# Fitting a minibinder to a Rap1a domain surface

A surface that mixes hydrophobic and charged side chains poses two chemical problems at once. A binder must fit the nonpolar patches closely enough to displace water, yet compensate any charged group that loses its water in the process. Such a site, built mostly from helices, was the target here, on a Rap1a immunity protein domain-containing protein from Comamonadaceae.

Target sequence: MKVPRSTAAAAVAWLLVHAPGAQSASPAPPFDVAYRAWEVVTELARHYGDPTVSGECGKTFRPFVIPGLRRQTPQEQDVAAAACLQAARSACTNAKLRTPAEIAKKCEEFR

Starting minibinder, 93 residues: MKKKLSKEELAEIKEDAQAIAKELEEYVKENGKEEGKAYAKLAAALKEVVKAPEEDIQKLLDKAEKIVDKGKLEDEQVKNFRFIKETFELSRL

Predicted structure:
Amino acid sequence: MKVPRSTAAAAVAWLLVHAPGAQSASPAPPFDVAYRAWEVVTELARHYGDPTVSGECGKTFRPFVIPGLRRQTPQEQDVAAAACLQAARSACTNAKLRTPAEIAKKCEEFR
Amino acid sequence: MKKKLSKEELAEIKEDAQAIAKELEEYVKENGKEEGKAYAKLAAALKEVVKAPEEDIQKLLDKAEKIVDKGKLEDEQVKNFRFIKETFELSRL
């Protein structure tokens, strides 16, 4: 007879929504979000005196900021923006315990 | 105890400052002297960065930042400036 199928179906749907394969790729962040990610990793790098905190973000982001450098294809822009988002998520996660409140607030966007 | 930048790192900062200064001057030509006043001031300050020895660059960038903070610059121009200032400061850590 009827076991509550809605409970099982809801659990399966929830797992499919959160499964890595169902959300294998997010759209690249907009430029303004990537710039804010660069800003927060830069503030963290300065605070901790460790420029490696920014990872690939600073170098890959330069062509989209500095006038006269060739702007890359949309795909290359997406890669650079993703690098900055990844750096912000990693740096914000690793730096929680000693992060000044104003930087920690900026990190909330990237968790 | 600020690190000294390599010749390549210093040249890159100055190249970027020059590129931004040129874009700002184009803005002044297109928008007129009154609308472009902050742009012209920032361009002049960045040209001083281009000519300066490394030891003077921080104070010149700090001076330029005051122009950015007070001026009515487009968001893109503010972001361009802050990118080179922060890159210079990170390179010296």
């Amino acid at each position: 007879m009827k076991v509550p199928r809605s409970t099982a179906a809801a659990a399966v749907a929830w797992l499919l929504v959160h499964a890595p394969g169902a959300q294998s790729a997010s759209p690249a962040p907009p430029f303004d979000v990537a710039y804010r990610a660069w800003e927060v990793v830069t503030e963290l790098a300065r605070h901790y005196g460790d420029p490696t905190v920014s990872g690939e973000c600073g170098k890959t982001f330069r062509p989209f900021v500095i006038p006269g450098l060739r702007r890359q294809t949309p795909q290359e822009q997406d890669v650079a923006a993703a690098a900055c988002l990844q750096a912000a998520r990693s740096a914000c996660t690793n730096a929680k315990l000693r992060t000044p409140a104003e930087i920690a607030k900026k990190c909330e966007e990237f968790r | 105890m600020k690190k000294k930048l390599s010749k390549e790192e210093l040249a890159e900062i100055k190249e970027d400052a020059q590129a931004i200064a040129k874009e700002l001057e184009e803005y002044v030509k297109e928008n007129g002297k009154e609308e472009g006043k902050a742009y012209a001031k920032l361009a002049a300050a960045l040209k001083e960065v281009v000519k300066a020895p490394e030891e003077d660059i921080q104070k010149l960038l700090d001076k330029a930042e005051k122009i950015v903070d007070k001026g009515k610059l487009e968001d893109e121009q503010v972001k361009n400036f802050r990118f080179i200032k922060e890159t210079f400061e990170l390179s010296r850590l």

Every structure and binding outcome below was computed, not measured. A script chose the binder substitutions, and each trial applied them to the running best.

In the starting model, binder helix 1 lay against target Arg62, Ile66 and Pro67. Helix 4 ran across a broader surface that included target Tyr35, Trp38, Thr42, Arg46 and Val65, and the binder's terminal Leu93 reached target Gly49 and Pro51.

## 1. p.Ile20Val and p.Glu86Asp

Compared with the starting design, the binder carrying p.Ile20Val and p.Glu86Asp showed a gain in predicted affinity. Each side chain became one carbon smaller. In helix 1, Val20 kept target Pro67 but gave up Ile66. In helix 4, Asp86 preserved the contacts with target Trp38 and Thr42 and the salt bridge to Arg46.

Elsewhere, binder Asn80 gained a hydrogen bond to the target Val65 backbone, Ile84 met target Ile66, and Leu90 traded target Ala45 for Trp38. The smaller residues may have let the helices settle better, though neither could be credited alone. Both were carried forward.

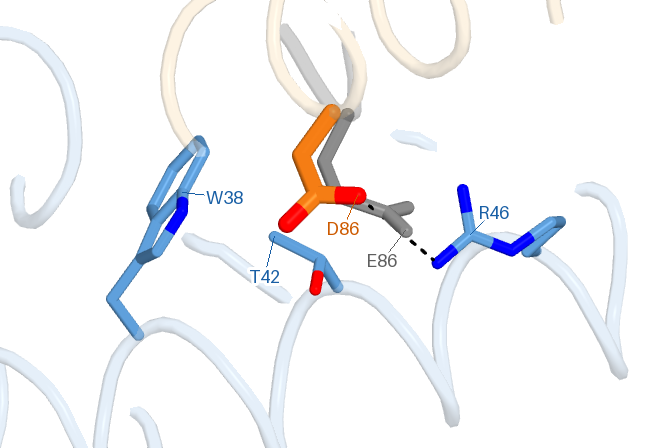
The p.Glu86Asp site, with the old binder laid onto the new pose, shows the old side chain in gray, the new in orange, and target Trp38, Thr42 and Arg46 in blue. Throughout, dashed lines are the polar contacts of just the one model drawn; the description keeps to bonds found in a majority of the models.

## 2. p.Leu90Ala and p.Leu93Ile

The bottom line on p.Leu90Ala with p.Leu93Ile was much poorer predicted binding. Leu90, in helix 4, had rested against target Trp38 and Thr42, and Leu93 against target Ala45, Gly49 and Pro51. The variant could not be placed reliably, so lost hydrophobic fit was only a plausible explanation. The pair was dropped.

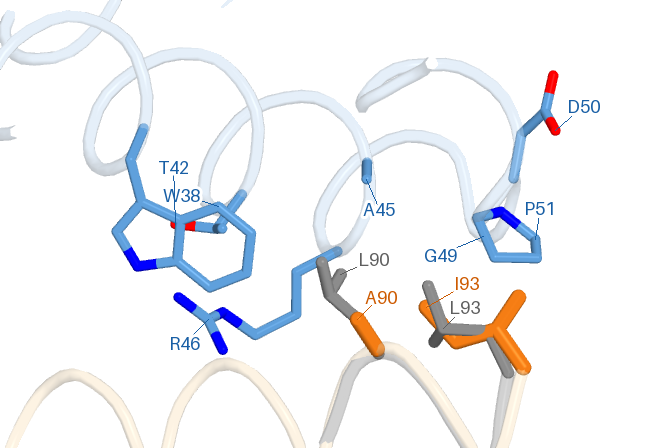
The p.Leu90Ala and p.Leu93Ile variant is laid onto the earlier pose, near target Trp38, Thr42, Ala45 and Pro51.

## 3. p.Glu12Ser and p.Leu93Ala

For p.Glu12Ser with p.Leu93Ala, predicted binding was far lower. Glu12, in helix 1, had formed a salt bridge with target Arg62, which neutral serine cannot do, and alanine removed most of the terminal leucine's nonpolar surface. No trustworthy arrangement of the complex emerged. Either change could have been responsible, and neither was kept.

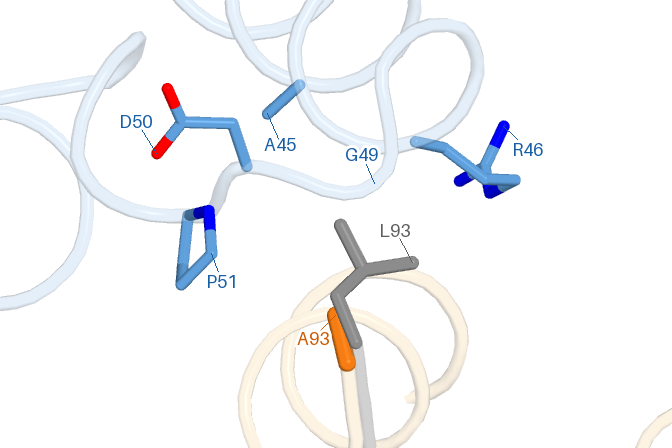
The p.Leu93Ala site is shown with target Ala45, Gly49 and Pro51.

## 4. p.Val49Ala

Applied to this binder, p.Val49Ala was predicted to be roughly neutral for binding. Neither residue at this helix 2 position made a consistent contact with the target. Binder Lys79 and Asn80 lost hydrogen bonds and Ile84 lost target Ile66, so the contacts did not explain the unchanged outcome. The running best kept valine.

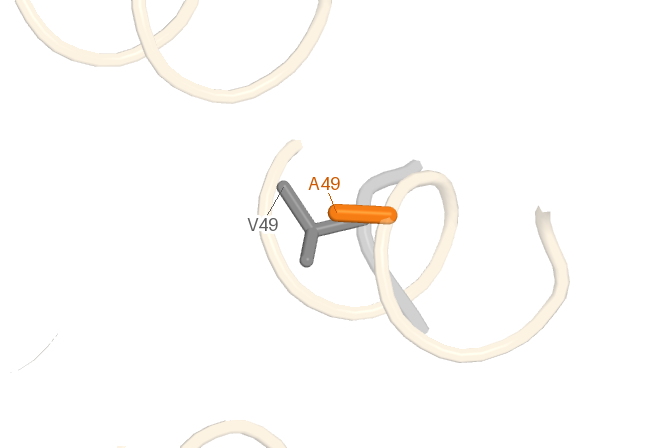
The p.Val49Ala site is shown, with no target residue near enough to draw.

## 5. p.Asp16Ser

In comparison to the running best, the binder carrying p.Asp16Ser showed a large loss of predicted affinity. Asp16, in helix 1, had paired with the charge of target Arg62 and touched Ile66. Serine offered only a hydrogen bond to Arg62, and binder Asn80 lost its bond to target Val65. This single change suggested that polarity could not stand in for aspartate's charge and reach. Asp16 stayed.

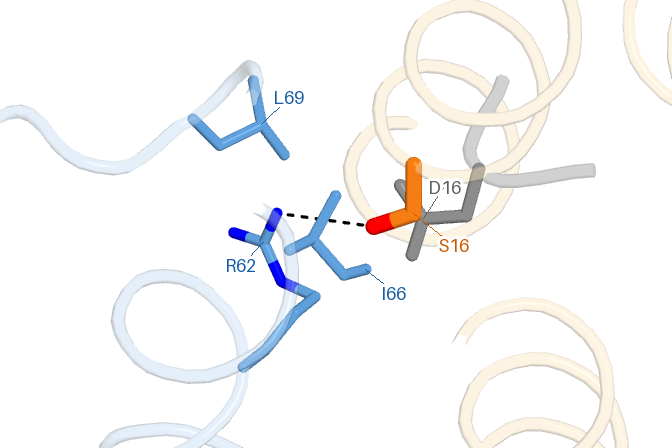
The p.Asp16Ser site is shown with target Arg62, Ile66 and Leu69.

## 6. p.Leu93Glu

The verdict on p.Leu93Glu was much poorer computed binding. Glutamate still reached target Gly49 and Pro51 but missed Ala45. Further away, binder Asn80 parted from target Val65, and Phe83 from target Phe61. A carboxylate is costly to strip of water, and this nonpolar patch probably offered little in return. Leucine was retained.

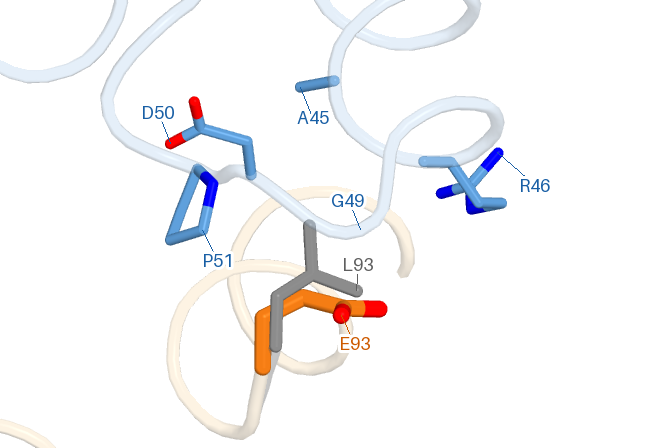
The p.Leu93Glu site appears beside target Ala45, Gly49, Asp50 and Pro51.

## 7. p.Val20Ile and p.Leu93Trp

For p.Val20Ile with p.Leu93Trp, modelled binding was far lower. The restored Ile20 only grazed target Ile66 and Pro67, and binder Ile84 lost its contact with Ile66. Trp93 kept target Gly49 and Pro51 but leaned on Arg46 instead of Ala45. Its broad ring may have fitted less well than leucine, although the two effects could not be separated. Both were discarded.

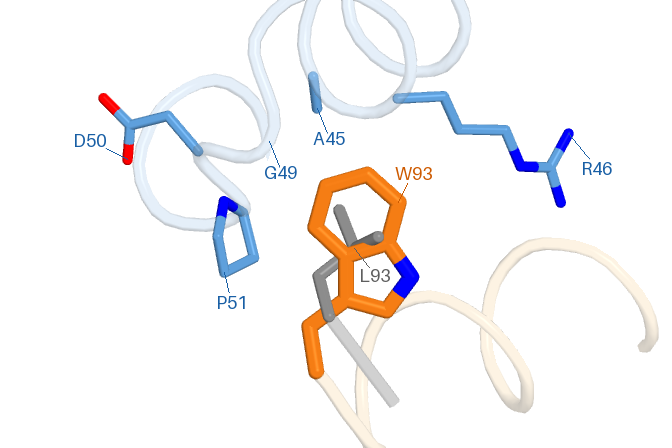
The p.Leu93Trp site appears with target Ala45, Arg46, Gly49 and Pro51.

## 8. p.Asn31Thr and p.Asp86Phe

Together, p.Asn31Thr and p.Asp86Phe were predicted to be strongly detrimental to binding. Binder position 31, in helix 1, had no lasting target contact either way. Phe86 touched target Trp38 but lost Thr42 and the Arg46 salt bridge. The binder shifted, and its Leu90 left target Trp38 and Thr42. Replacing a small acid with a bulky ring seemed the likelier cause, and neither change was kept.

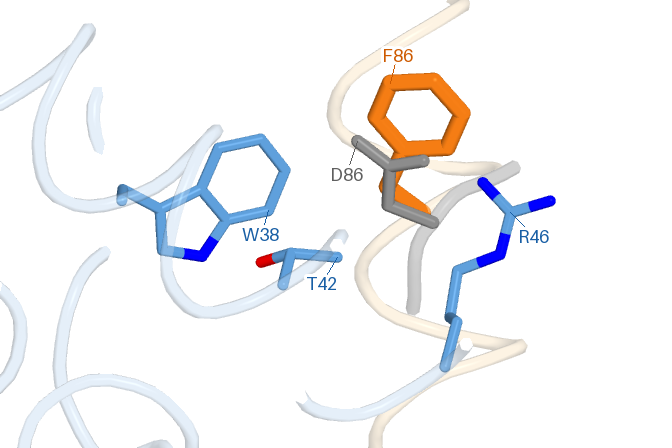
The p.Asp86Phe site is shown with target Trp38, Thr42 and Arg46.

## 9. p.Val20Ala and p.Glu30Asp

Against the running best, the binder carrying p.Val20Ala and p.Glu30Asp lost predicted affinity. Ala20 no longer reached target Pro67, while position 30, further along helix 1, stayed out of the interface. Binder Glu15 gained a salt bridge to target Arg62 and Leu90 met target Ala45, but Asn80 lost its hydrogen bond. Alanine was perhaps too small to cover the proline ring. The pair was set aside.

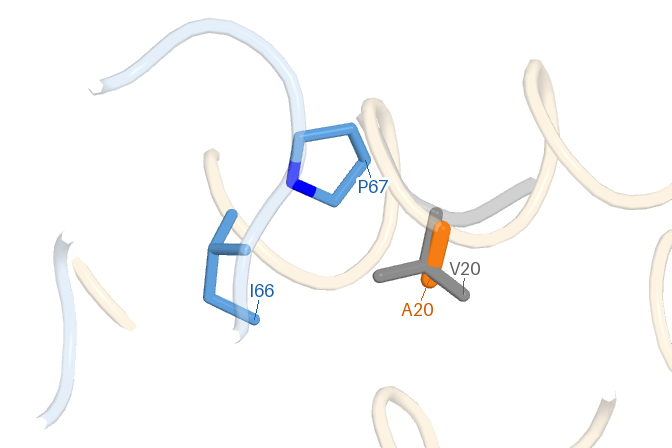
The p.Val20Ala site appears beside target Ile66 and Pro67.

## 10. p.Asp16Asn and p.Thr87His

The result for p.Asp16Asn with p.Thr87His was much poorer predicted binding. Asn16 lost target Arg62 and Ile66 and merely brushed Leu69. In helix 4, His87 lost threonine's faint contact with target Trp38. The binder moved, bringing its Phe83 against target Pro63 and Phe64 and drawing Val20 off target Pro67. Asparagine resembles aspartate without the charge, which again pointed to the salt bridge, though histidine may have contributed. Neither was retained.

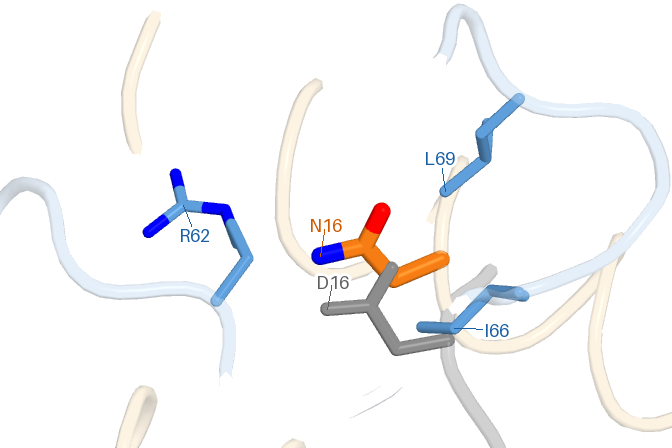
The p.Asp16Asn site is shown with target Arg62, Ile66 and Leu69.

## 11. p.Asp86Ser

For p.Asp86Ser, computed binding was lower. Serine stayed against target Trp38, lost Thr42, and replaced the Arg46 salt bridge with a hydrogen bond. The binder shifted, with Leu90 exchanging target Trp38 for Ala45 and Leu93 losing that alanine. A neutral hydroxyl apparently anchored helix 4 less well than a carboxylate, and Asp86 stayed.

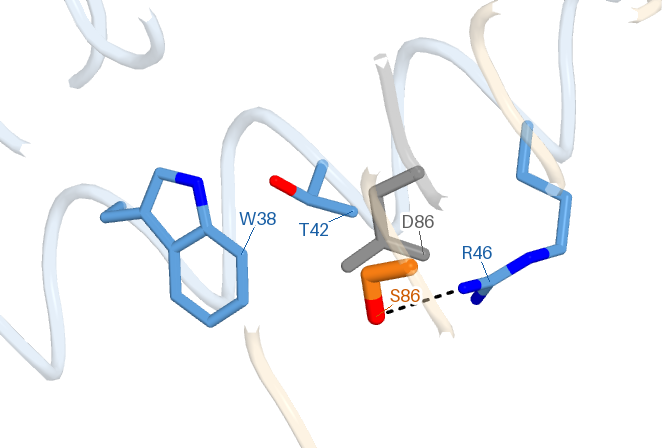
The p.Asp86Ser site appears with target Trp38, Thr42 and Arg46.

## 12. p.Asp86Asn

Applied alone, p.Asp86Asn was predicted to be strongly detrimental to binding. Asparagine kept target Trp38 and Thr42 and hydrogen-bonded to Arg46, so the main local difference was the missing charge. Binder Asn80 lost its hydrogen bond and Leu90 lost target Trp38, although Glu15 gained a salt bridge to target Arg62. The result supported a need for an acid here, but the contacts did not clearly explain why asparagine fared worse than serine. Aspartate remained.

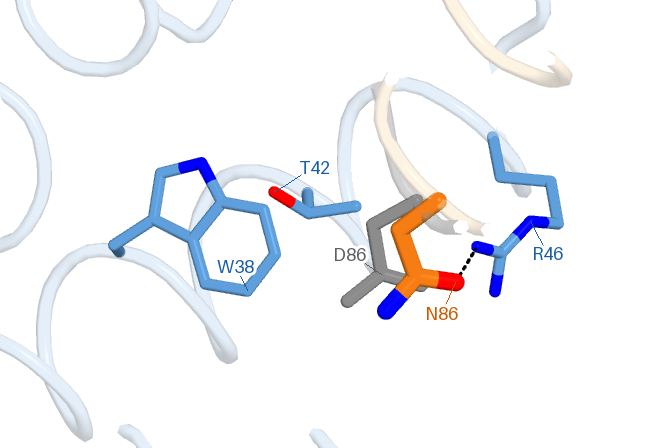
The p.Asp86Asn site is shown beside target Trp38, Thr42 and Arg46.

## 13. p.Glu76Val and p.Leu90Asn

Relative to the running best, the binder carrying p.Glu76Val and p.Leu90Asn showed a large loss of modelled affinity. Position 76, in helix 4, had no regular target partner before or after. Asn90 lost target Trp38 and only skimmed Thr42, Ala45, Arg46 and Pro51. A polar amide probably replaced leucine's hydrocarbon surface poorly, though an indirect effect of Val76 remained possible. Both were dropped.

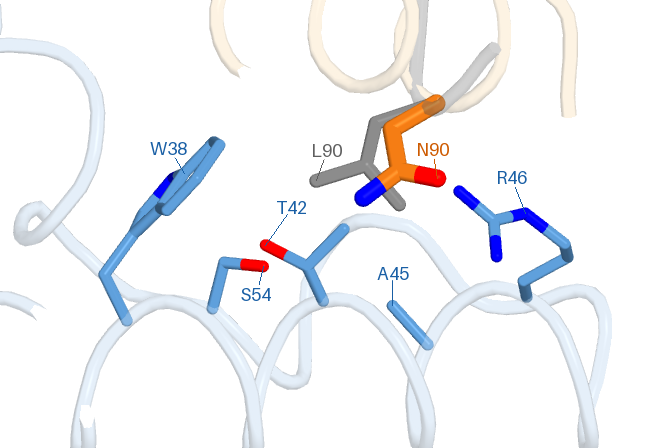
The p.Leu90Asn site appears with target Trp38, Thr42, Ala45 and Arg46.

## 14. p.Asp16Gly and p.Arg82Pro

The bottom line on p.Asp16Gly with p.Arg82Pro was much poorer predicted binding. Glycine removed the acid facing target Arg62, while proline replaced a helix 4 arginine that had scarcely reached target Tyr35. The complex was too uncertain for new contacts to be read. Both residues tend to destabilize helices, glycine through flexibility and proline through its ring and missing backbone NH, so the fold may also have suffered. Neither was kept.

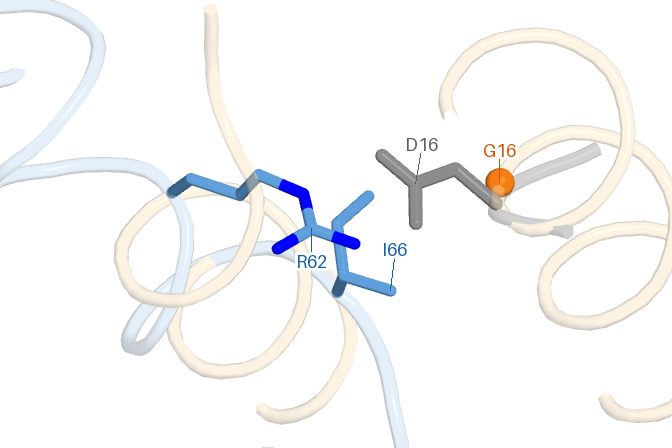
The p.Asp16Gly site is laid onto the earlier pose, beside target Arg62 and Ile66.

## 15. p.Asn80Gln

For p.Asn80Gln, predicted binding was higher. Asn80, in helix 4, had touched target Val65 and hydrogen-bonded to its backbone. Glutamine preserved both interactions and also reached target Pro67. Its extra methylene plausibly added contact surface while keeping the same amide chemistry. The substitution joined Val20 and Asp86 in the running best.

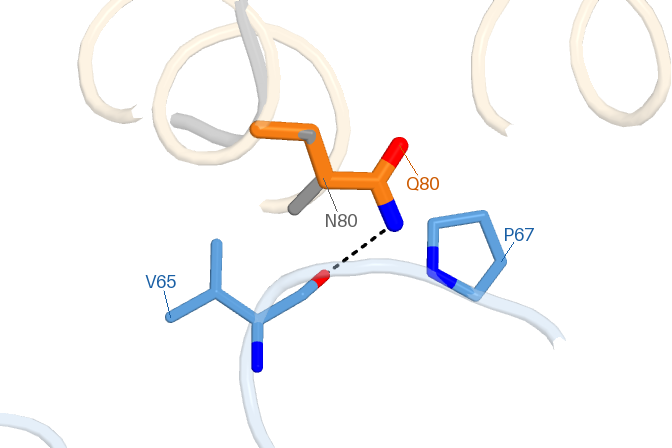
The p.Asn80Gln site is shown with target Val65 and Pro67.

## 16. p.Asp16Tyr and p.Leu90Met

In combination, p.Asp16Tyr and p.Leu90Met were predicted to be strongly detrimental to binding. Tyr16 lay against target Arg62 and Leu69, with a hydrogen bond in place of the salt bridge. Met90 kept target Thr42 but left Trp38 for Ala45 and Pro51. Binder Val20 and Ile84 also lost their partners. The new contacts apparently did not repay those lost, though the cost could not be assigned to either substitution. Both were discarded.

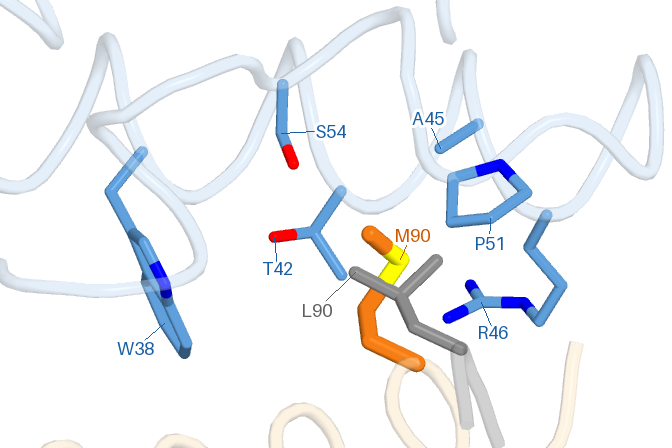
The p.Leu90Met site appears with target Trp38, Thr42, Ala45 and Pro51.

## 17. p.Phe83Trp and p.Glu89Gln

Compared with the running best, the binder carrying p.Phe83Trp and p.Glu89Gln showed a loss of predicted affinity. Both positions lay in helix 4. Trp83 met the same target residues as phenylalanine: Trp38, Gly58, Arg62, Val65 and Ile66. Gln89 reduced a salt bridge with target Arg46 to a glancing contact. Lost charge was the more visible explanation, but crowding by the larger ring could not be excluded. Neither was carried forward.

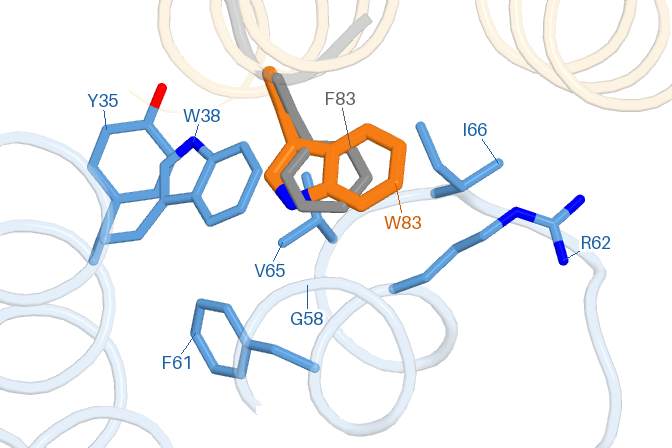
The p.Phe83Trp site is shown among target Trp38, Gly58, Arg62, Val65 and Ile66.

## 18. p.Leu93Lys

The verdict on p.Leu93Lys was much poorer modelled binding. Lysine gave up target Ala45, Gly49 and Pro51 without finding another stable partner, and binder Leu90 lost target Trp38. Since both charges had now fared badly at position 93, the patch seemed to favor a nonpolar side chain. Leucine stayed.

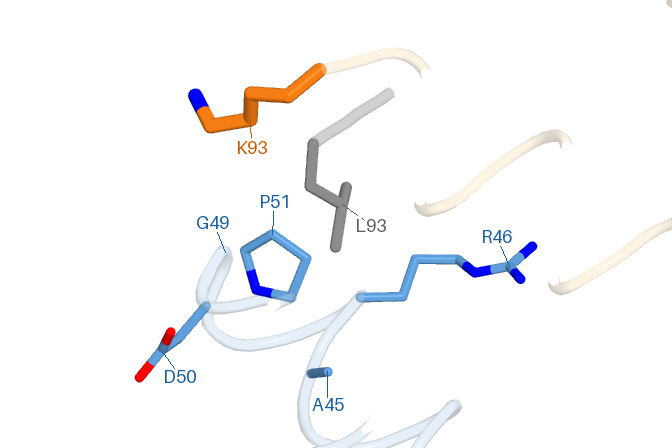
The p.Leu93Lys site appears with target Ala45, Gly49, Asp50 and Pro51.

## 19. p.Leu90His

For p.Leu90His, predicted binding was lower. Histidine kept target Thr42 and reached Pro51 and Ser54, hydrogen-bonding to the proline's backbone and to the serine, but it lost Trp38. Interface hydrogen bonds largely replace bonds to water, so they may have been worth less than leucine's hydrophobic contact. The substitution was not kept.

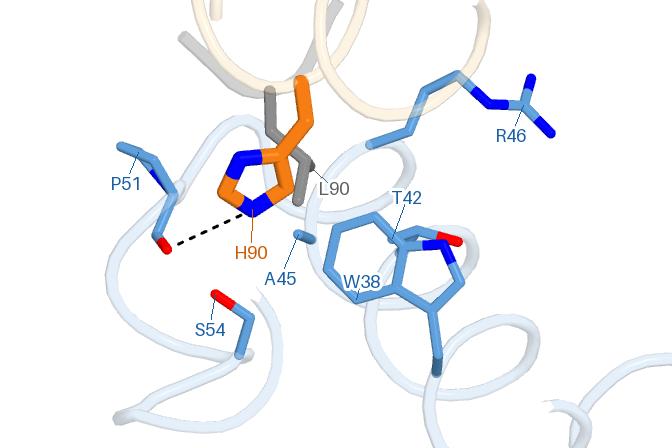
The p.Leu90His site is shown with target Trp38, Thr42, Pro51 and Ser54.

## The final design and what the target favors

The overall best design came from trial 15. It carried p.Ile20Val, p.Asn80Gln and p.Glu86Asp, had a confidently modelled interface, and was predicted to bind far better than the start.

Final sequence: MKKKLSKEELAEIKEDAQAVAKELEEYVKENGKEEGKAYAKLAAALKEVVKAPEEDIQKLLDKAEKIVDKGKLEDEQVKQFRFIKDTFELSRL

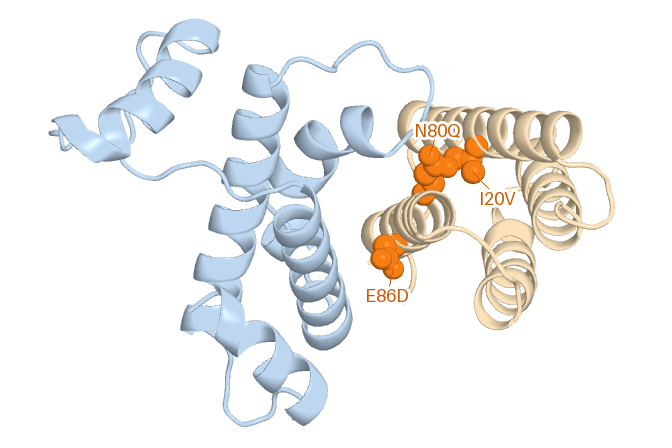
The whole final complex shows the target in pale blue and the binder in pale orange, with side chains that differ from the start as orange spheres.

The predictions favored acids opposite the target's arginines: binder Asp16, supported by Glu12 and Glu15, at Arg62, and binder Asp86, supported by Glu89, at Arg46. Single substitutions made this case most clearly at positions 16 and 86. Binder Lys79 supplied the opposite charge to target Asp32, though it was never varied.

Around those charges, the models favored close nonpolar fit. Binder Phe83 occupied the center, Leu90 covered target Trp38 and Thr42, and Leu93 covered target Ala45, Gly49 and Pro51. Near target Pro67, they favored a glutamine at binder position 80 that also bonded to the target Val65 backbone, and a modest hydrophobic residue at position 20. The evidence for positions 20 and 83 came only from paired substitutions.

The predictions argued against neutralizing the key acids, putting a charge at position 93, or trading Leu90's hydrophobic contact for hydrogen bonds. What they rewarded were small adjustments of side-chain length that preserved the chemistry already matched to the target.